Side-chain recognition between a nanobody and a Sphingomonas DUF6894 protein

The target was a DUF6894 family protein, or possibly one domain of it, from an unclassified Sphingomonas.

Target sequence: MPNYVFRVRTPDNVSHRVQRDELPDLDAAMARAQRFARTLVRNPARRGNREIGGTVDVEIADRAIARLLLSEVAHQIS

Starting nanobody sequence: QVQLQESGGGLVQAGGSLRLSCAASGSTIDDYSVGWYRQAPGKQRELVAVIAGRYTYYADSVKGRFTISRDNAKNTVYLQMDSLRPEDTAVYYCNAFDDPGTGGSYWGQGTQVTVSS

Co-folded model of the target and the binder:
């Protein structure tokens, strides 16, 4: 199974945190990324920033193949 | 840094097709991940499709109807939109992200797509 990296970036793009997981395909990776983004939106302390303005990137082979905008995710669940 | 210009939007009948272009200058587009996002009036901006190296991604709402591609000779990314529906009506933006030096991103100005029934 491919290794995916989920990179949480701050709005200023200065700092980021990563999680790694082996998943069967990109659809599974995107589902995981969406759940992660919703958790971050609902838990401000886990974002490391009180305001919603960062991203969750999905990466494979050192390439970002998706970027979820946390501000847009926040609007989806509000 | 890279500058992006979208084109190819317009008015089209449901069931019709359009091809959007995202032309890049200032840098080589293949060095970036490129996504198409869309925003309908009063709605949130949503990711539609991405091309990054050999990888592509499509949102469920457009799978089988839209195709993203890249022409490196023209430094341009395309979004071929077939079987268009009224709910595809939106401003379409391209975004070059994951800048190799900074991790940052660059947005185009957007192009309007209107699908009439």
């Amino acid at each position: 199974m491919p290794n995916y990296v989920f990179r949480v970036r701050t709005p200023d793009n200065v700092s980021h945190r990563v999680q790694r997981d082996e998943l069967p395909d990109l659809d599974a990776a995107m589902a995981r990324a969406q759940r992660f983004a919703r958790t971050l939106v609902r838990n401000p302390a886990r974002r490391g920033n009180r305001e919603i303005g960062g991203t969750v990137d999905v990466e494979i082979a050192d390439r970002a193949i998706a970027r979820l905008l946390l501000s847009e995710v926040a609007h989806q669940i509000s | 840094q890279v500058q992006l210009q979208e084109s190819g939007g317009g008015l089209v009948q449901a069931g019709g097709s359009l091809r959007l272009s995202c032309a890049a200058s200032g840098s080589t587009i293949d060095d970036y991940s490129v996504g198409w996002y869309r925003q309908a009036p009063g709605k949130q901006r949503e990711l539609v499709a991405v091309i990054a190296g050999r990888y592509t991604y499509y949102a469920d709402s457009v799978k089988g109807r839209f195709t993203i591609s890249r022409d490196n000779a023209k430094n341009t990314v395309y979004l071929q939109m077939d079987s268009l529906r009224p709910e595809d009506t939106a401003v379409y933006y391209c975004n070059a992200f994951d800048d190799p030096g900074t991790g940052g991103s660059y947005w185009g100005q957007g192009t309007q797509v209107t699908v009439s029934s």

The site ran along a target strand that included R63, A64, I65, A66 and R67, with the helical residues L26, M30 and E72 also within the nanobody's reach. It offered backbone groups for hydrogen bonding, nonpolar surface and charged side chains. The structures and outcomes described here are predictions from a structural model, and none was verified by experiment.

Each candidate was made from the best design so far, called the template, and compared with it. All edits were in the nanobody, which is numbered sequentially along its chain rather than by an antibody scheme.

1. The edit G103→F placed an aromatic ring in CDR3, where the glycine backbone had hydrogen-bonded to target R67. It was predicted to destabilize the complex severely, and no reliable binding arrangement emerged. The ring may have been too bulky for this part of the loop.

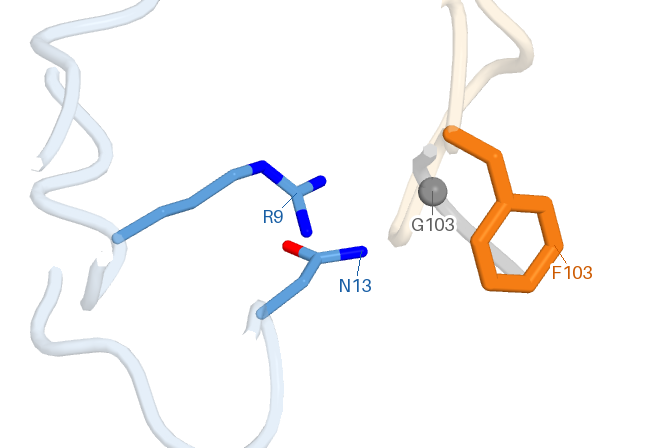
G103→F near target R9 and N13, with the old side chain in gray, the new one in orange and target residues in blue. The close-ups each come from a single predicted structure, whose polar contacts are dashed; the description keeps to bonds found in a majority of the models.

2. A52→E and Y55→V were combined in CDR2. Both original residues had rested on target I65, and Y55 also on I60. The candidate scored far below the template and could not be placed with confidence. A charge beside nonpolar surface or the loss of the ring could each have been responsible.

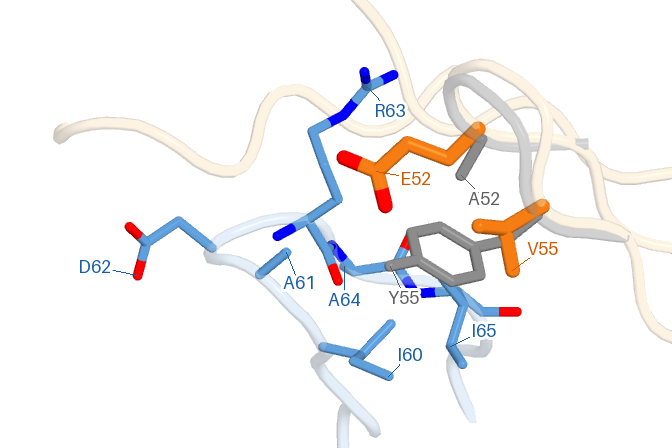
A52→E and Y55→V beside the target stretch from I60 to I65.

3. In CDR1, Y32→E accompanied S33→N. The Y32 backbone had hydrogen-bonded to target R63, and S33 to the backbone of target A64. Predicted affinity decreased sharply, leaving no dependable contacts. Both replacements were polar, but they may have lacked the geometry to preserve those bonds.

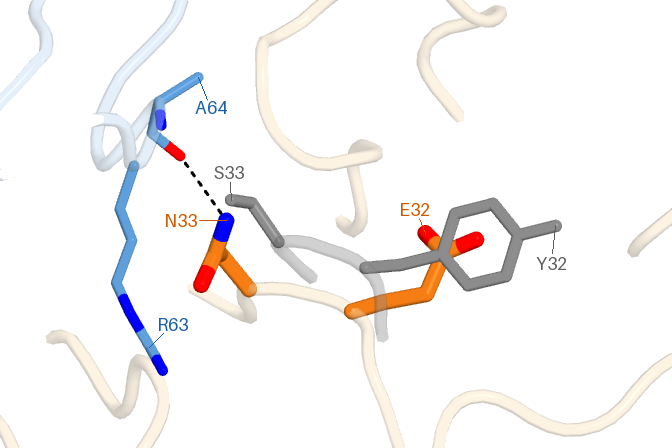
Y32→E and S33→N with target R63 and A64.

4. A52→F enlarged a CDR2 residue lying on target I65, while F97→Y added a hydroxyl to a CDR3 ring lying on target A64, A66 and R67. The modelled interaction became much weaker, with no settled pose. Either addition might have crowded the strand.

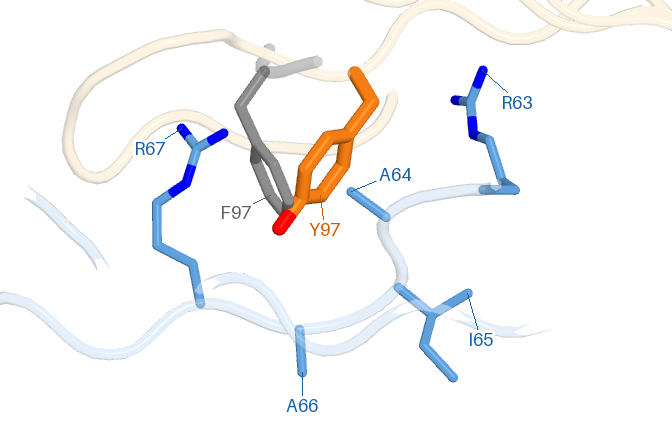
F97→Y against the target strand from R63 to R67.

5. Y58→G removed a CDR2 ring that had no steady target contact, and G103→V added a side chain where the CDR3 backbone had bonded to target R67. This candidate was predicted to bind far better and became the template. The pose shifted, bringing V103 against target loop residues P11 and N13, while G58 only grazed L26.

In the nanobody framework, L47 settled on target L26 and M30, and R45 exchanged its backbone hydrogen bond to target E72 for a salt bridge. Hydrogen bonds from nanobody Y32 to target R63 and from Y37 to R67 disappeared. The new packing probably outweighed these losses, although this comparison could not divide the credit between the edits.

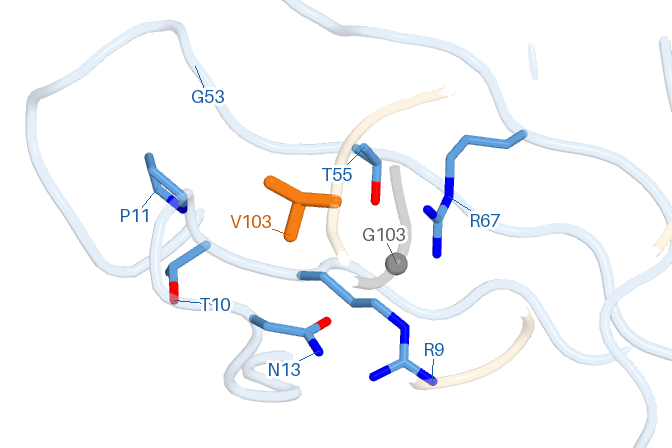
G103→V among target R9, T10, P11, N13, T55 and R67.

6. S33→Y was made alone, replacing the CDR1 serine bonded to the backbone of target A64. It scored far below the template, and the model found no convincing complex. Tyrosine kept a hydroxyl but carried it on a large ring, probably too far out to make the same bond.

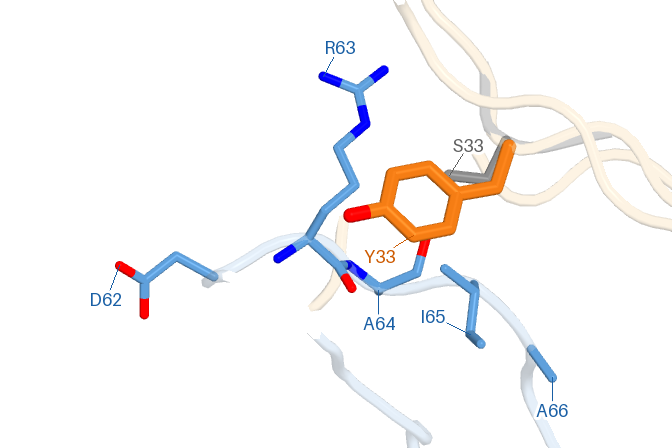
S33→Y beside the target stretch from D62 to A66.

7. S33→G removed the side chain at that same contact with target A64, and G104→D changed a CDR3 glycine whose backbone bonded to target R67. The pair was predicted to destabilize the complex greatly, and the pose became uncertain. Losing the hydroxyl or restricting the loop's flexibility could have explained it.

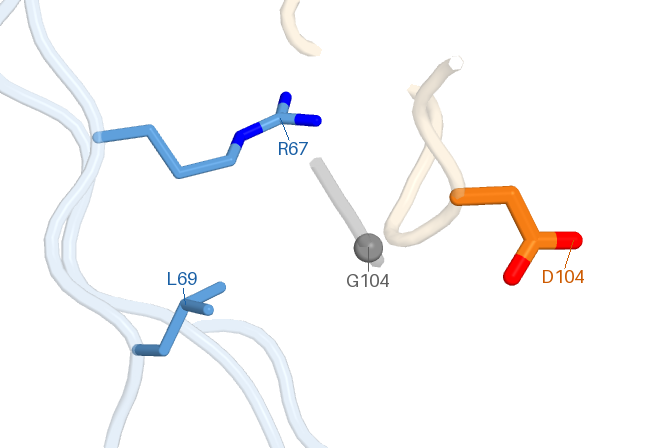
G104→D near target R67 and L69.

8. V103→N put an amide in place of the valine resting on target P11 and N13. Predicted affinity was essentially unchanged, and the template kept valine. The asparagine still lay against P11 and hydrogen-bonded to target T55 and the backbones of T10 and P11. Polar bonds apparently compensated for reduced nonpolar contact at a similar side-chain size.

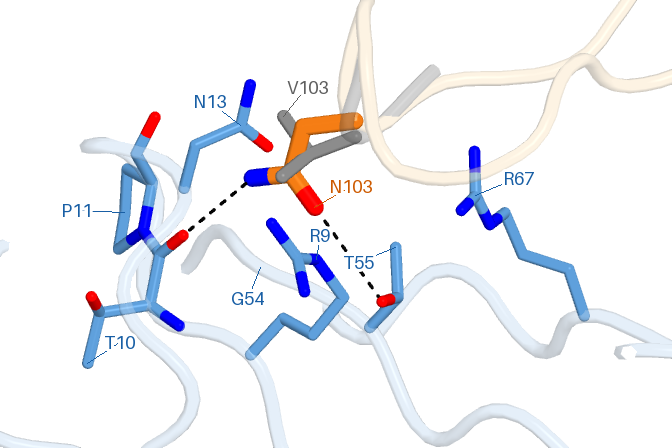
V103→N with target T10, P11, N13 and T55.

9. S33→E exchanged the hydroxyl bonded to the target A64 backbone for a carboxylate. The modelled interaction weakened drastically, and no trustworthy pose remained. Despite the arginines on this strand, the position seemed to need a short polar group able to approach the main chain.

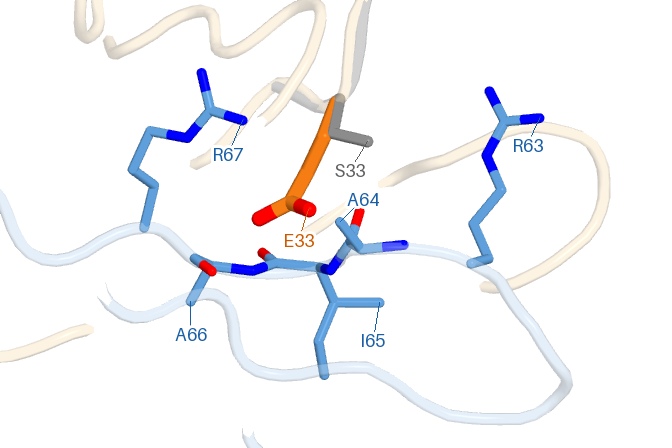
S33→E beside the target strand from R63 to R67.

10. A52→Y was paired with T102→S. In this template, A52 of CDR2 lay against target R63, and the T102 backbone in CDR3 bonded to R67. The candidate was predicted to bind much worse and lacked a well-defined pose. Crowding by tyrosine was plausible, but the lost threonine methyl might also have mattered.

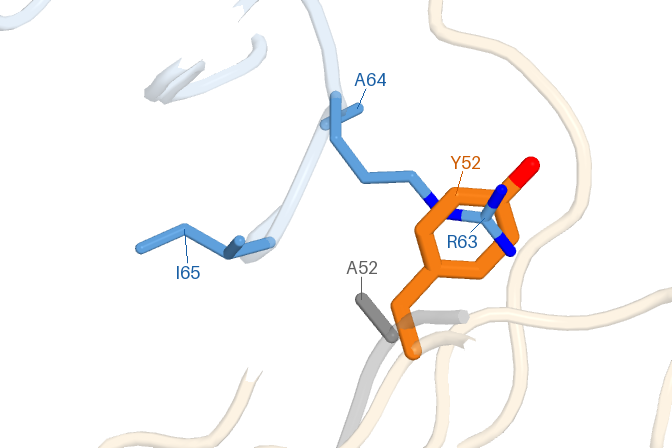
A52→Y near target R63, A64 and I65.

11. G53→D introduced an acid at a CDR2 position that only brushed target R63. Predicted affinity increased, and the edit was carried into the template. D53 itself remained at the margin of R63, but nanobody Y57 gained a hydrogen bond to that arginine. The negative charge may have attracted R63 or helped position it, without forming a salt bridge.

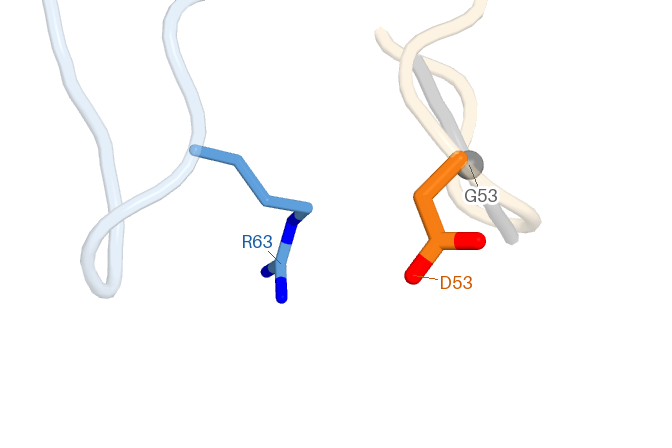
G53→D with target R63.

12. A52→S and Y55→N made CDR2 more polar. A52 had lightly touched target R63, A64 and I65, while Y55 had lain against R63. The candidate scored well below the template, a large loss. S52 met target I65, N55 merely skimmed L26, and nanobody D53 formed a salt bridge with R63. However, nanobody Y57 lost its bond to R63 and L47 lost contact with target M30. The salt bridge apparently could not replace the interactions given up.

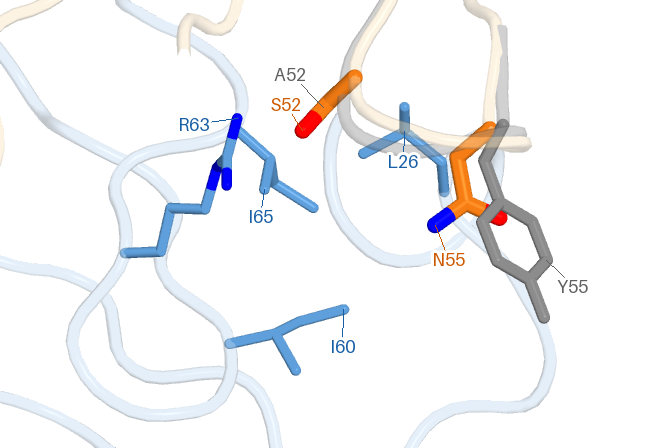
A52→S and Y55→N with target L26, I60, R63 and I65.

13. D53→I in CDR2 and D98→A in CDR3 removed acids that had made only slight contact with target R63 and R67, respectively. The modelled interaction became far weaker, with no reliable placement. Such marginal contacts did not explain the loss, though longer-range attraction to the arginines may have been involved.

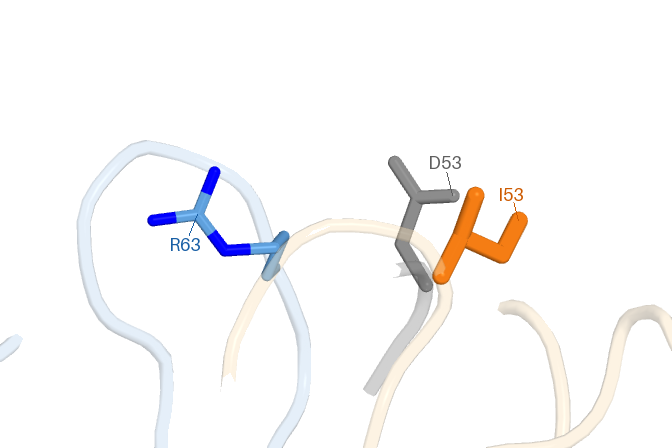
D53→I with target R63.

14. F97→D and D99→L rearranged charge in CDR3. F97 had covered the target strand from A64 to R67, and D99 had rested on A64. Predicted affinity decreased steeply, and the complex was left unresolved. A small carboxylate was probably a poor substitute for the broad ring, although the leucine could have contributed.

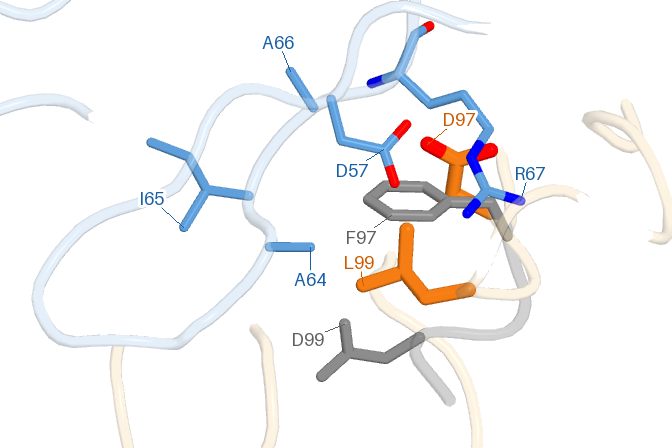
F97→D and D99→L with target D57 and A64 to R67.

15. V103→G restored the starting residue, removing the side chain that lay on target P11 and N13. The candidate was predicted to bind far worse. It adopted a different pose, with the glycine backbone again bonded to target R67. Because G58 was still present, this isolated a need for the side chain at 103, which probably anchored CDR3 against the target loop.

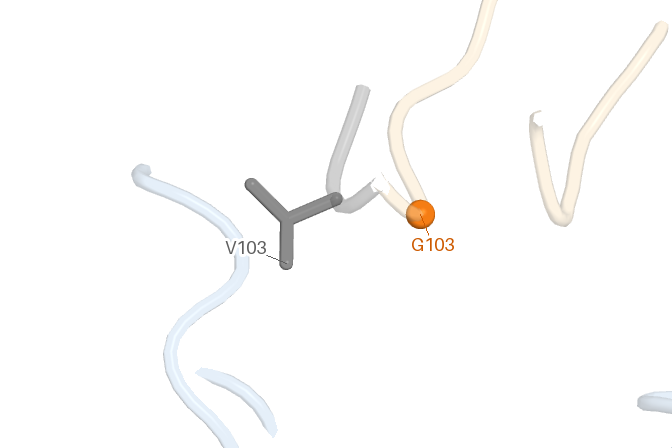
Close-up of V103→G, with no target residue near enough to be drawn.

16. D30→Q neutralized a CDR1 residue that had no steady target contact in this template. The candidate scored level with the template, which retained aspartate. Glutamine made no lasting contact either, suggesting that the position now lay outside the interface.

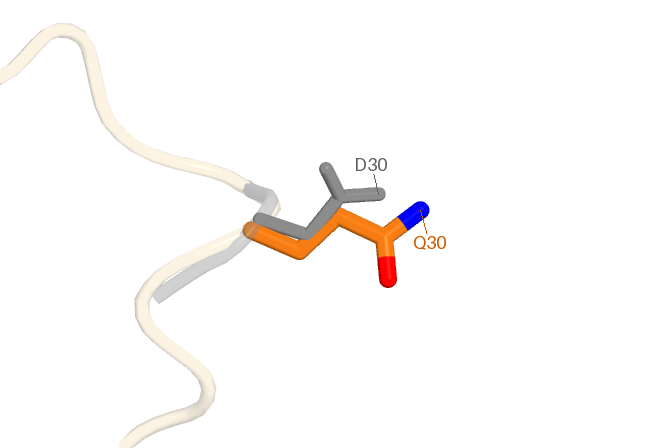
Close-up of D30→Q, with no target residue within drawing range.

17. V50→R and T102→D introduced charges where V50 of CDR2 had rested on target I65 and the T102 backbone had bonded to R67. They were predicted to destabilize the complex heavily, and no credible pose was found. Arginine was probably ill suited to the nonpolar contact, but its effect could not be separated from that of aspartate.

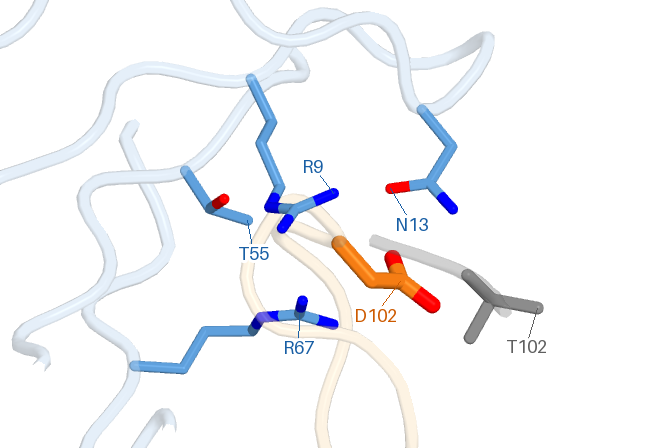
T102→D with target R9, N13, T55 and R67.

18. Y55→L substituted an aliphatic side chain for the CDR2 ring lying against target R63. The candidate scored far below the template, without a secure pose. Hydrophobicity alone seemed insufficient, perhaps because a flat aromatic face can stack against arginine in a way that leucine cannot.

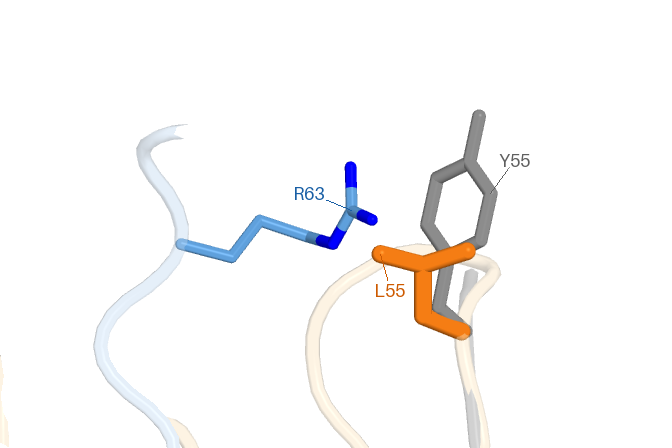
Y55→L with target R63.

19. Y55→R replaced the same ring on target R63 with a long, basic side chain. The modelled interaction was much weaker, and the binding arrangement was indeterminate. Repulsion between the arginines may have compounded the loss of the aromatic contact.

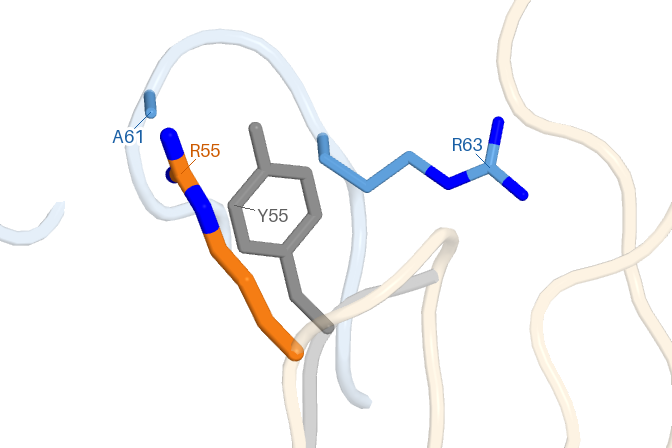
Y55→R near target A61 and R63.

The best design was candidate 11, carrying G53→D, Y58→G and G103→V. It was predicted to bind far better than the starting nanobody, with moderate confidence in its interface.

Final nanobody sequence: QVQLQESGGGLVQAGGSLRLSCAASGSTIDDYSVGWYRQAPGKQRELVAVIADRYTYGADSVKGRFTISRDNAKNTVYLQMDSLRPEDTAVYYCNAFDDPGTVGSYWGQGTQVTVSS

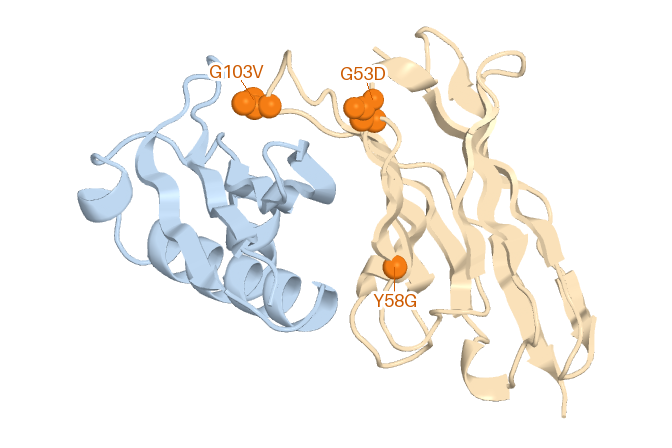
The whole final complex, with the target in pale blue, the nanobody in pale orange and the side chains that differ from the start as orange spheres.

The predictions favored a binder that fitted closely along the target strand from R63 to R67. Nanobody S33 supplied a short hydroxyl for the A64 backbone, F97 spread an aromatic ring over the strand, and V50 and Y57 covered I65. Nanobody L47 added nonpolar contact with target L26 and M30. Around target R63, the preferred arrangement was tyrosine at 55, a hydrogen bond from Y57 and an acid nearby at 53.

In CDR3, the predictions favored a compact side chain at 103, either valine or asparagine, against target P11. The neighboring nanobody backbone bonded to target N13 through P100 and G101, and to R67 through T102 and G104.

The clearest things to avoid in the models were tyrosine or glutamate at 33, leucine or arginine at 55, and glycine at 103, where phenylalanine was also disfavored in the starting design. Enlarging A52, replacing F97 and altering V50, T102 or G104 also accompanied large predicted losses, but only in paired edits, so their individual costs remained uncertain.